A tryptophan in the loop between the target's two long helices is the landmark of this binding site, and the W in its family's name. The target is a WXG100 family type VII secretion target from Actinomycetota, or possibly one domain of that protein.

Target sequence: MTMYGANPEQLASLGRTLRQQITTIEGVMSTVSSMMAGTTWVGPARDRFENDWNTSFRAALGKLNQAFDAAGGDCIARSNDLMRVMGVR

The starting design was a minibinder of 73 residues that laid two helices against it.

Starting binder sequence: SPLIDLYEELKAVLRKMIANSKEPHAASPKNKKVRKWMARIIKMAKFSIKLWDILIELEKERVRERRARGEPQ

Predicted structure:
Amino acid sequence: MTMYGANPEQLASLGRTLRQQITTIEGVMSTVSSMMAGTTWVGPARDRFENDWNTSFRAALGKLNQAFDAAGGDCIARSNDLMRVMGVR
Amino acid sequence: SPLIDLYEELKAVLRKMIANSKEPHAASPKNKKVRKWMARIIKMAKFSIKLWDILIELEKERVRERRARGEPQ
């Protein structure tokens, strides 16, 4: 069975998308930190969310960004390798 | 595969983040800031899961290709 794997353009596009998602996640993390520091939102639901954020979610988003950075770099490197093998470079 | 196991672990945390953000979103109909921030977290987490699904499929394809080549290094 022939599968069309990701071609160089698709890999490069995925790599750029992963990099954009890192920026999005960093923006969310910064915004949530600011929200938790303010007094706009109060109550038990806020306290529960803040606890989950501080004990679990923030660290998981950090790991996610590290993994997206590594995968993004890999996608771009594989795109370049495919282009070299195909004689485009 | 250790890489696939990591991806599934992070997906589970992202799903938990979605679930824990839906409750404040639904419970805060008159608080525009809370609703906006919860929606943004949910959107970010859902798209991250979508990207993880793509990465899982690419890793499975890479494993199949290595095995077809006799796994040379």

Every structure and every effect on binding described here came from calculation, not experiment. Each variant was compared with the parent sequence, meaning the best design up to that point, and a mutation was carried forward only if the variant ranked better. All mutations were in the binder.

The first variant, p.Leu51Ser in the second helix, was a far poorer predicted binder. Leucine had nestled among the target's Thr17, Leu18, Gln21 and Phe68, whereas the serine variant could not be placed on the target with confidence. A small, polar side chain probably left this largely hydrophobic hollow unfilled.

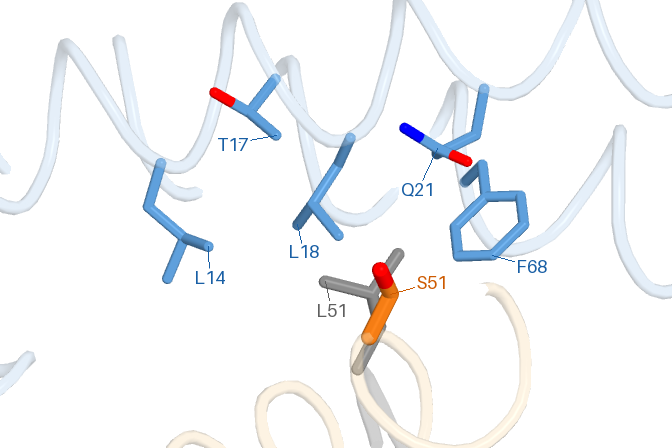
The p.Leu51Ser site, with the old side chain in gray, the new one in orange, and target Leu14, Thr17, Leu18, Gln21 and Phe68 in blue. Throughout, dashed lines are the polar contacts of just the one model drawn; a bond that most other predictions lack is treated as absent in the text.

One turn earlier, p.Phe47Tyr left predicted affinity about where it was. Either ring lay against the target's Thr17 and Gln21. These polar neighbors seemed to accept the added hydroxyl without rewarding it, and phenylalanine stayed.

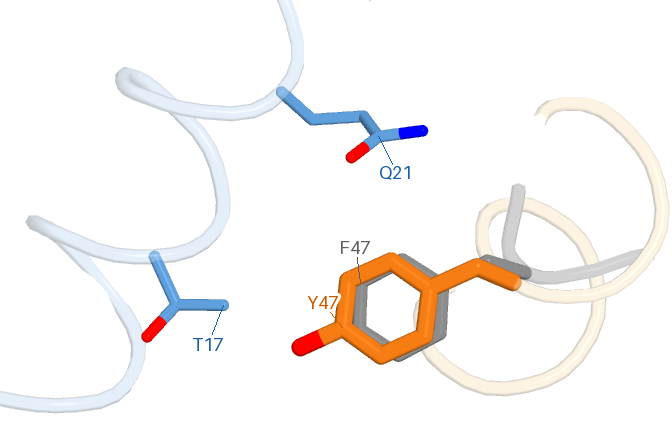
The mutation p.Phe47Tyr beside target Thr17 and Gln21.

Next door, p.Ser48Thr was disfavored by the calculation. Threonine kept serine's hydrogen bond to target Gln21 and its contact with Phe68, and it also reached Leu64. Elsewhere, binder Lys16 gained a salt bridge to target Asp52. These gains do not explain the decline, although a branched side chain may have sat less comfortably in this part of the helix.

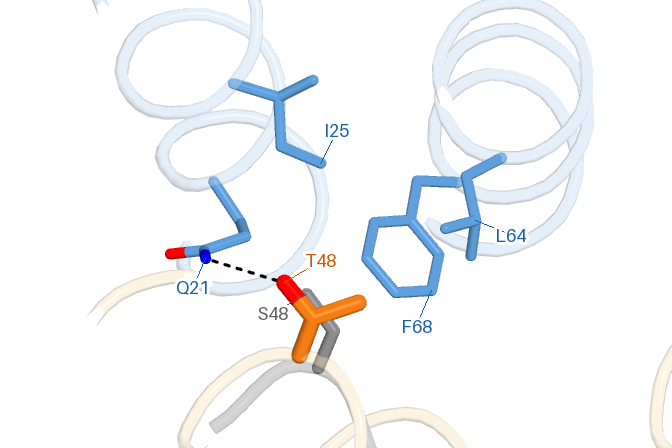
The mutation p.Ser48Thr among target Gln21, Ile25, Leu64 and Phe68.

With p.Met17Phe, in the first helix, predicted affinity fell sharply. Methionine had rested on the target's Phe57 and Leu61, while phenylalanine gave up Leu61 and met Phe49, Trp53 and Phe57. Binder Leu14 gained contact with Phe57, but Lys16 and Asn20 lost it, and binder Arg40 lost target Val28. The rigid ring may have disturbed a fit that flexible methionine allowed.

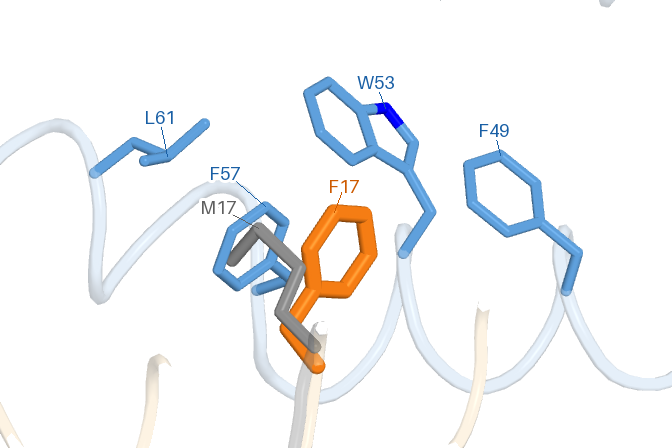
The mutation p.Met17Phe with target Phe49, Trp53, Phe57 and Leu61.

Near the start of the second helix, p.Lys33Thr ranked level with the parent sequence. Lysine had leaned on Thr40 in the target's loop, and the shorter threonine found no lasting partner, while binder Pro24 picked up target Phe49. The lysine's contact at the rim appeared to be worth little.

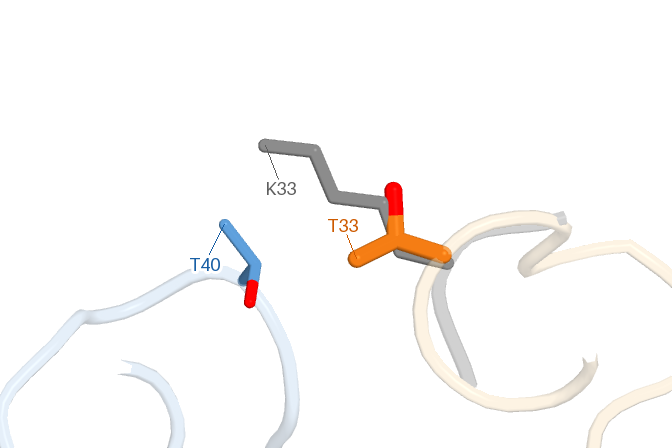
The mutation p.Lys33Thr near target Thr40.

The calculation was indifferent to p.Ser21Leu in the first helix. Serine had only grazed target Phe49, and leucine settled against it. Other contacts shifted both ways: binder Met17 gained Phe49, for example, while binder Met38 lost it and Pro24 lost the target's landmark Trp41. The added bulk seemed to redistribute the packing without improving it.

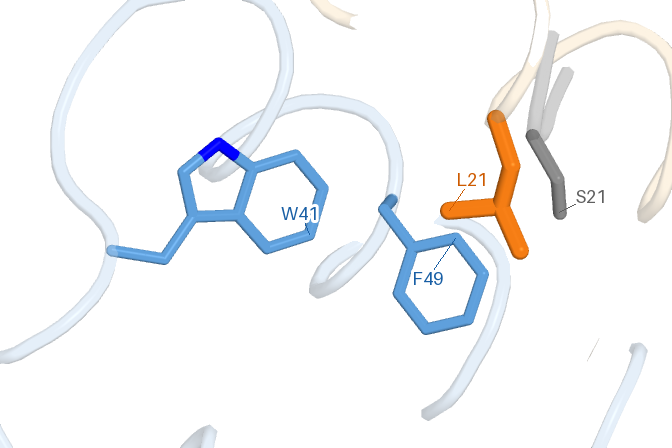
The mutation p.Ser21Leu beside target Trp41 and Phe49.

In the second helix, p.Ile41Val made little difference to predicted binding. Isoleucine had pressed against the target's Val32 and Phe49, whereas valine merely brushed Val28 and Val32. Binder Met38 and Arg40 also lost their respective contacts with target Trp41 and Val28. A slightly smaller hydrophobic residue was apparently tolerable, despite the looser fit.

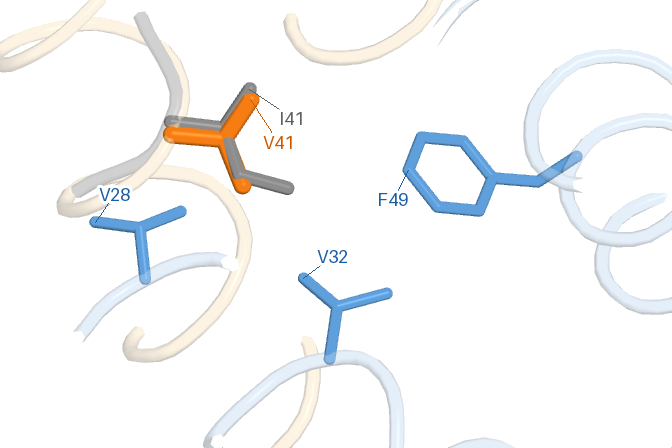
The mutation p.Ile41Val facing target Val28, Val32 and Phe49.

Farther along that helix, p.Leu55Pro also ranked about the same as the parent sequence. Proline kept the target's Phe68 and Ala71 but lost Leu18, which binder Ile54 took up, among other shifts. Proline usually strains a helix because it lacks a backbone hydrogen bond donor, so this result was surprising. The neighbor may have compensated in part.

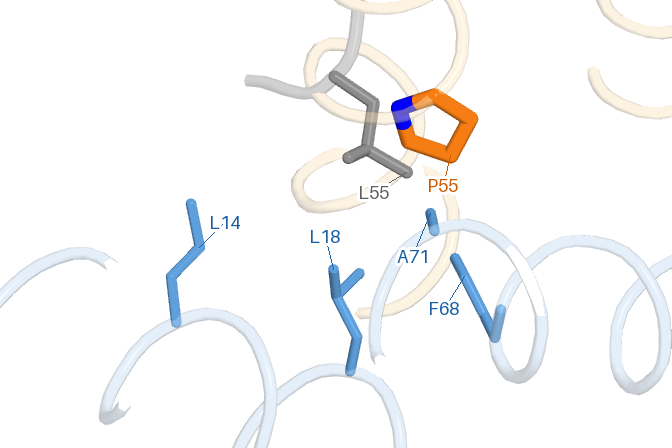
The mutation p.Leu55Pro with target Leu14, Leu18, Phe68 and Ala71.

The variant p.Ile41Lys was predicted to weaken binding greatly. In place of isoleucine's fit against target Val32 and Phe49, there was no reliable bound arrangement at all. Since valine had been accepted here, the likely problem was the cost of burying a long, charged side chain among hydrophobic ones.

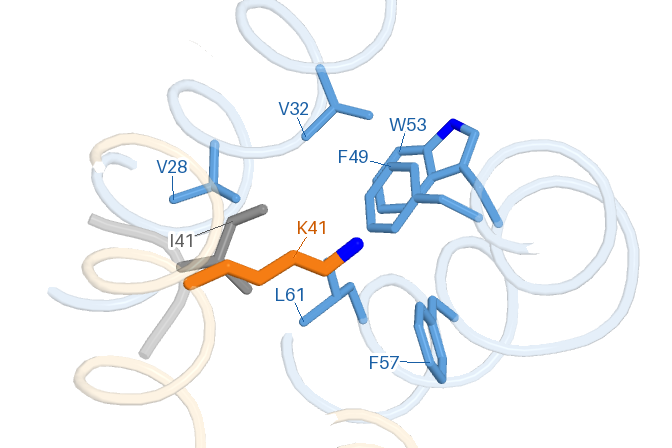
The mutation p.Ile41Lys amid target Val28, Val32, Phe49, Trp53, Phe57 and Leu61.

Back in the first helix, p.Asn20His was neither favored nor disfavored. Histidine preserved asparagine's hydrogen bond to target Asp52 and its contact with Phe57, and added Arg48 and Phe49. Binder Met38 lost Phe49 at the same time, which may have offset the gain.

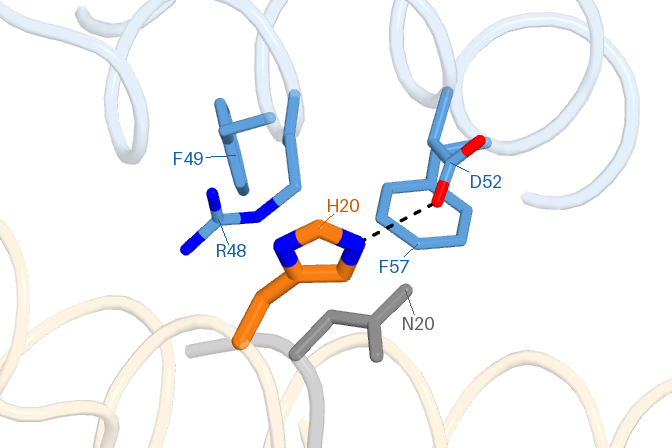
The mutation p.Asn20His near target Arg48, Phe49, Asp52 and Phe57.

A turn away, p.Met17His ranked far worse. Methionine had covered the target's Phe57 and Leu61, but the histidine variant gave no convincing model of the complex. Both a polar ring and a nonpolar one had now fared badly here, suggesting that the position needed flexibility as well as hydrophobicity.

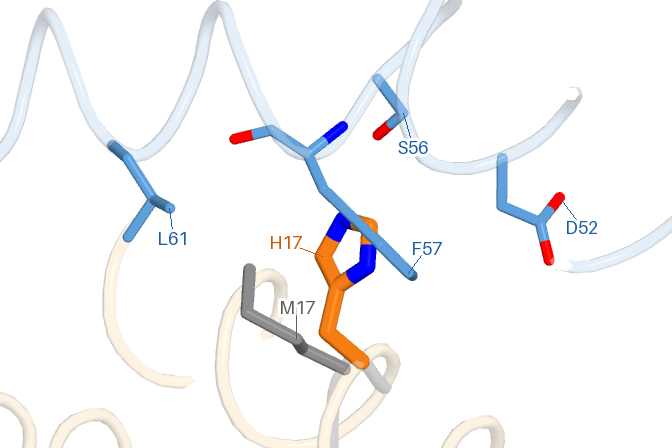
The p.Met17His variant laid onto the parent sequence's pose, with target Asp52, Ser56, Phe57 and Leu61.

Predicted affinity dropped steeply with p.Val34Ser, early in the second helix. Valine had sat against target Trp41, and with serine the binder's placement became uncertain. A small hydroxyl group was presumably a poor substitute for valine's methyl groups next to the broad indole ring.

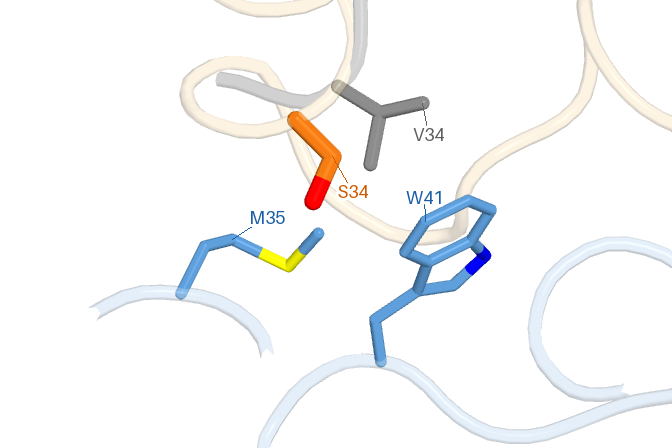
The mutation p.Val34Ser beside target Met35 and Trp41.

The calculation strongly disfavored p.Leu51Phe. The ring still touched the target's Thr17, Leu18 and Phe68, but it lost leucine's contact with Gln21. The backbone hydrogen bond linking binder Met44 to Gln21 also disappeared, and binder Phe47 and Ile54 parted from target Thr17 and Leu14, respectively. In this parent sequence, phenylalanine may have nudged the second helix out of position.

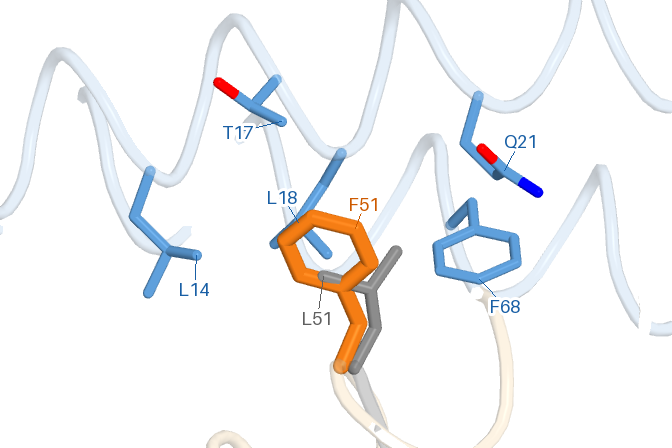
The mutation p.Leu51Phe among target Leu14, Thr17, Leu18, Gln21 and Phe68.

At the end of the first helix, p.Pro24Ala gave a better predicted binder. Alanine lay against target Trp41 just as proline had, so the contacts do not account for the gain. One possibility is that alanine let the helix end adopt a more favorable shape while keeping a small nonpolar group by the tryptophan. This variant became the parent sequence.

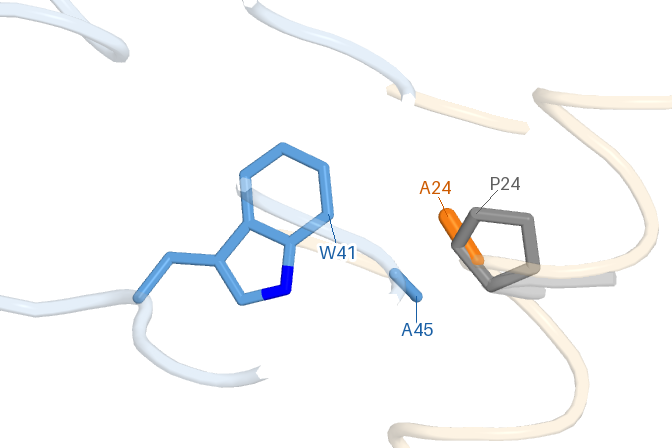
The mutation p.Pro24Ala next to target Trp41 and Ala45.

On that background, p.Asn20Ala left the ranking essentially unchanged. Alanine still touched target Phe57 but could not form the hydrogen bond to Asp52, while binder Lys33 picked up target Thr40. Hydrogen bonds at an interface's edge compete with water, which may be why this one proved dispensable. Asparagine was retained.

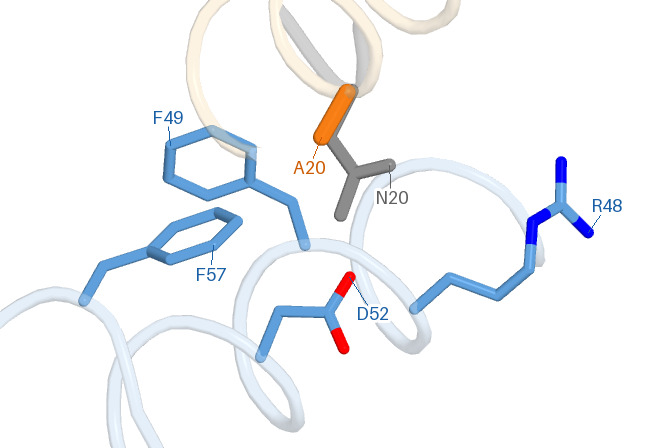
The mutation p.Asn20Ala with target Arg48, Phe49, Asp52 and Phe57.

In the second helix, p.Trp52Leu was predicted to strengthen binding. Tryptophan had spanned the target's Leu64, Ala67 and Phe68, and leucine kept Leu64 and Phe68 while letting go of Ala67. A compact side chain that suits helices may have fitted this hydrophobic surface more easily than the bulky indole. Leu52 joined Ala24 in the parent sequence.

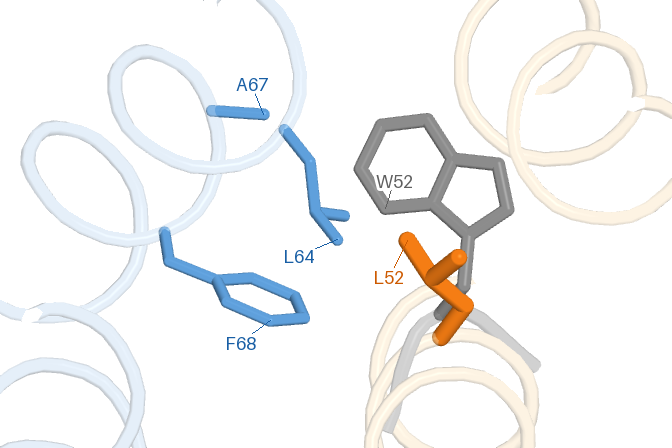
The mutation p.Trp52Leu against target Leu64, Ala67 and Phe68.

Predicted affinity held steady with p.Met38Val, in the same helix. Methionine had reached the target's Met35, Trp41 and Phe49, whereas valine made no persistent contact, although binder Trp37 gained target Val32. Surrounding residues perhaps covered this patch well enough already. With no advantage to valine, methionine stayed.

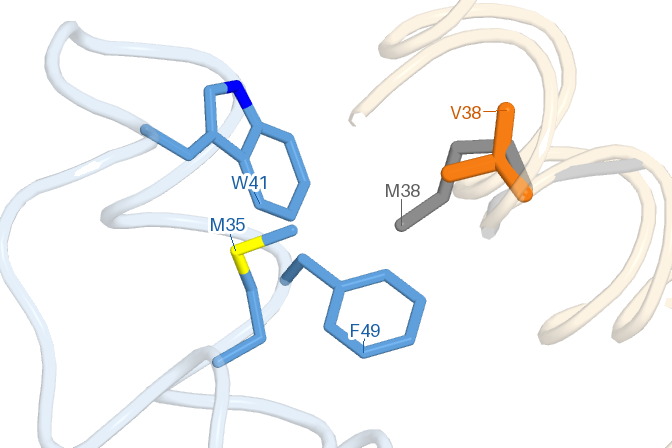
The mutation p.Met38Val near target Met35, Trp41 and Phe49.

The first-helix variant p.Lys16Phe was about as good a predicted binder as the parent sequence. Phenylalanine kept lysine's contact with target Phe57 and also lay against Asp52. A nonpolar ring has little to offer a carboxylate, which may explain why the extra contact brought no benefit.

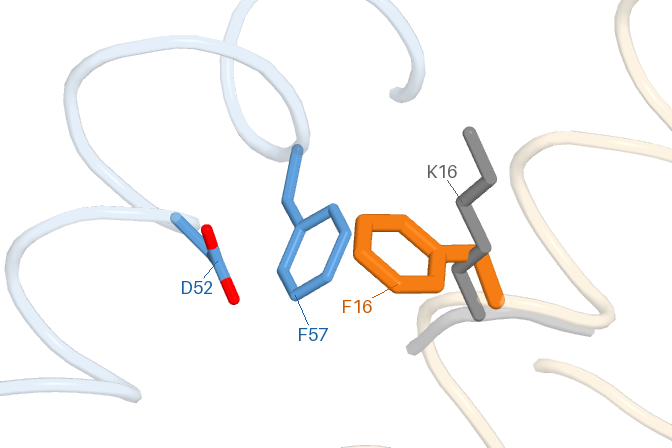
The mutation p.Lys16Phe beside target Asp52 and Phe57.

With p.Leu51Tyr, the calculation showed no clear preference, and leucine remained. Tyrosine maintained the contacts with target Thr17, Leu18, Gln21 and Phe68, although binder Phe47 lost Thr17 and Gln21. Unlike phenylalanine at this position, tyrosine held on to Gln21, possibly helped by its hydroxyl. However, the parent sequence now carried Ala24 and the smaller neighbor Leu52, so the difference cannot be assigned to the hydroxyl alone.

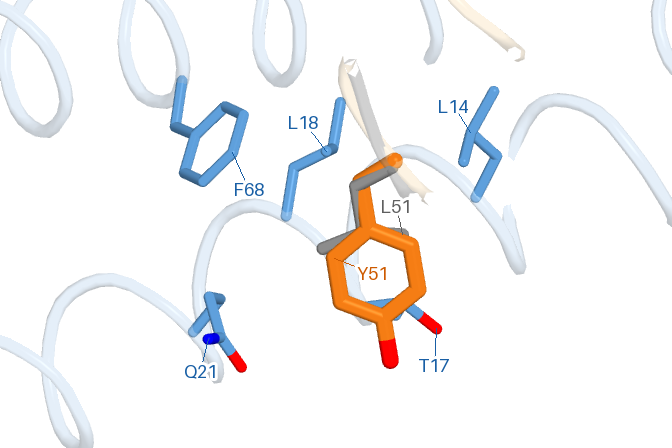
The mutation p.Leu51Tyr among target Leu14, Thr17, Leu18, Gln21 and Phe68.

The best design overall was p.Pro24Ala/p.Trp52Leu, which ranked far better than the starting design and had a confidently predicted interface.

Final binder sequence: SPLIDLYEELKAVLRKMIANSKEAHAASPKNKKVRKWMARIIKMAKFSIKLLDILIELEKERVRERRARGEPQ

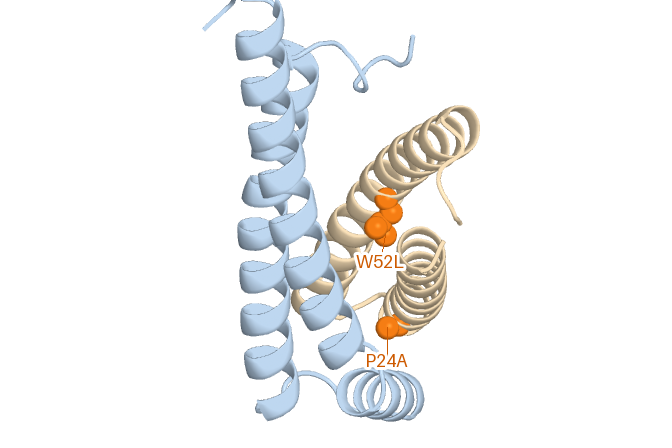
The whole final complex, with the target in pale blue, the binder in pale orange, and the side chains from p.Pro24Ala/p.Trp52Leu as orange spheres.

Against this target, the predictions favored two helices presenting a long, closely fitted hydrophobic face. The most sensitive binder positions were Met17 against target Phe57 and Leu61, Val34 against Trp41, Ile41 against Val32 and Phe49, and Leu51 among Thr17, Leu18, Gln21 and Phe68. They were best served by flexible methionine at 17, nonpolar valine at 34, isoleucine or valine at 41, and leucine at 51, where tyrosine was also accepted in the final background. Alanine was preferred to proline at 24, leucine to tryptophan at 52, and serine to threonine at 48.

Polar contacts accompanied this core, including hydrogen bonds from binder Met44 and Ser48 to target Gln21, and salt bridges from binder Glu23 and Arg62 to target Arg48 and Asp74, though no variant isolated their value. Binder positions 16, 20, 21, 33, 38, 47 and 55 tolerated the mutations tried, without gain. The predictions argued against serine at 34 or 51, lysine at 41, rings at 17 and, at least in the starting background, phenylalanine at 51. Throughout, they appeared to reward a comfortable fit more than added contact.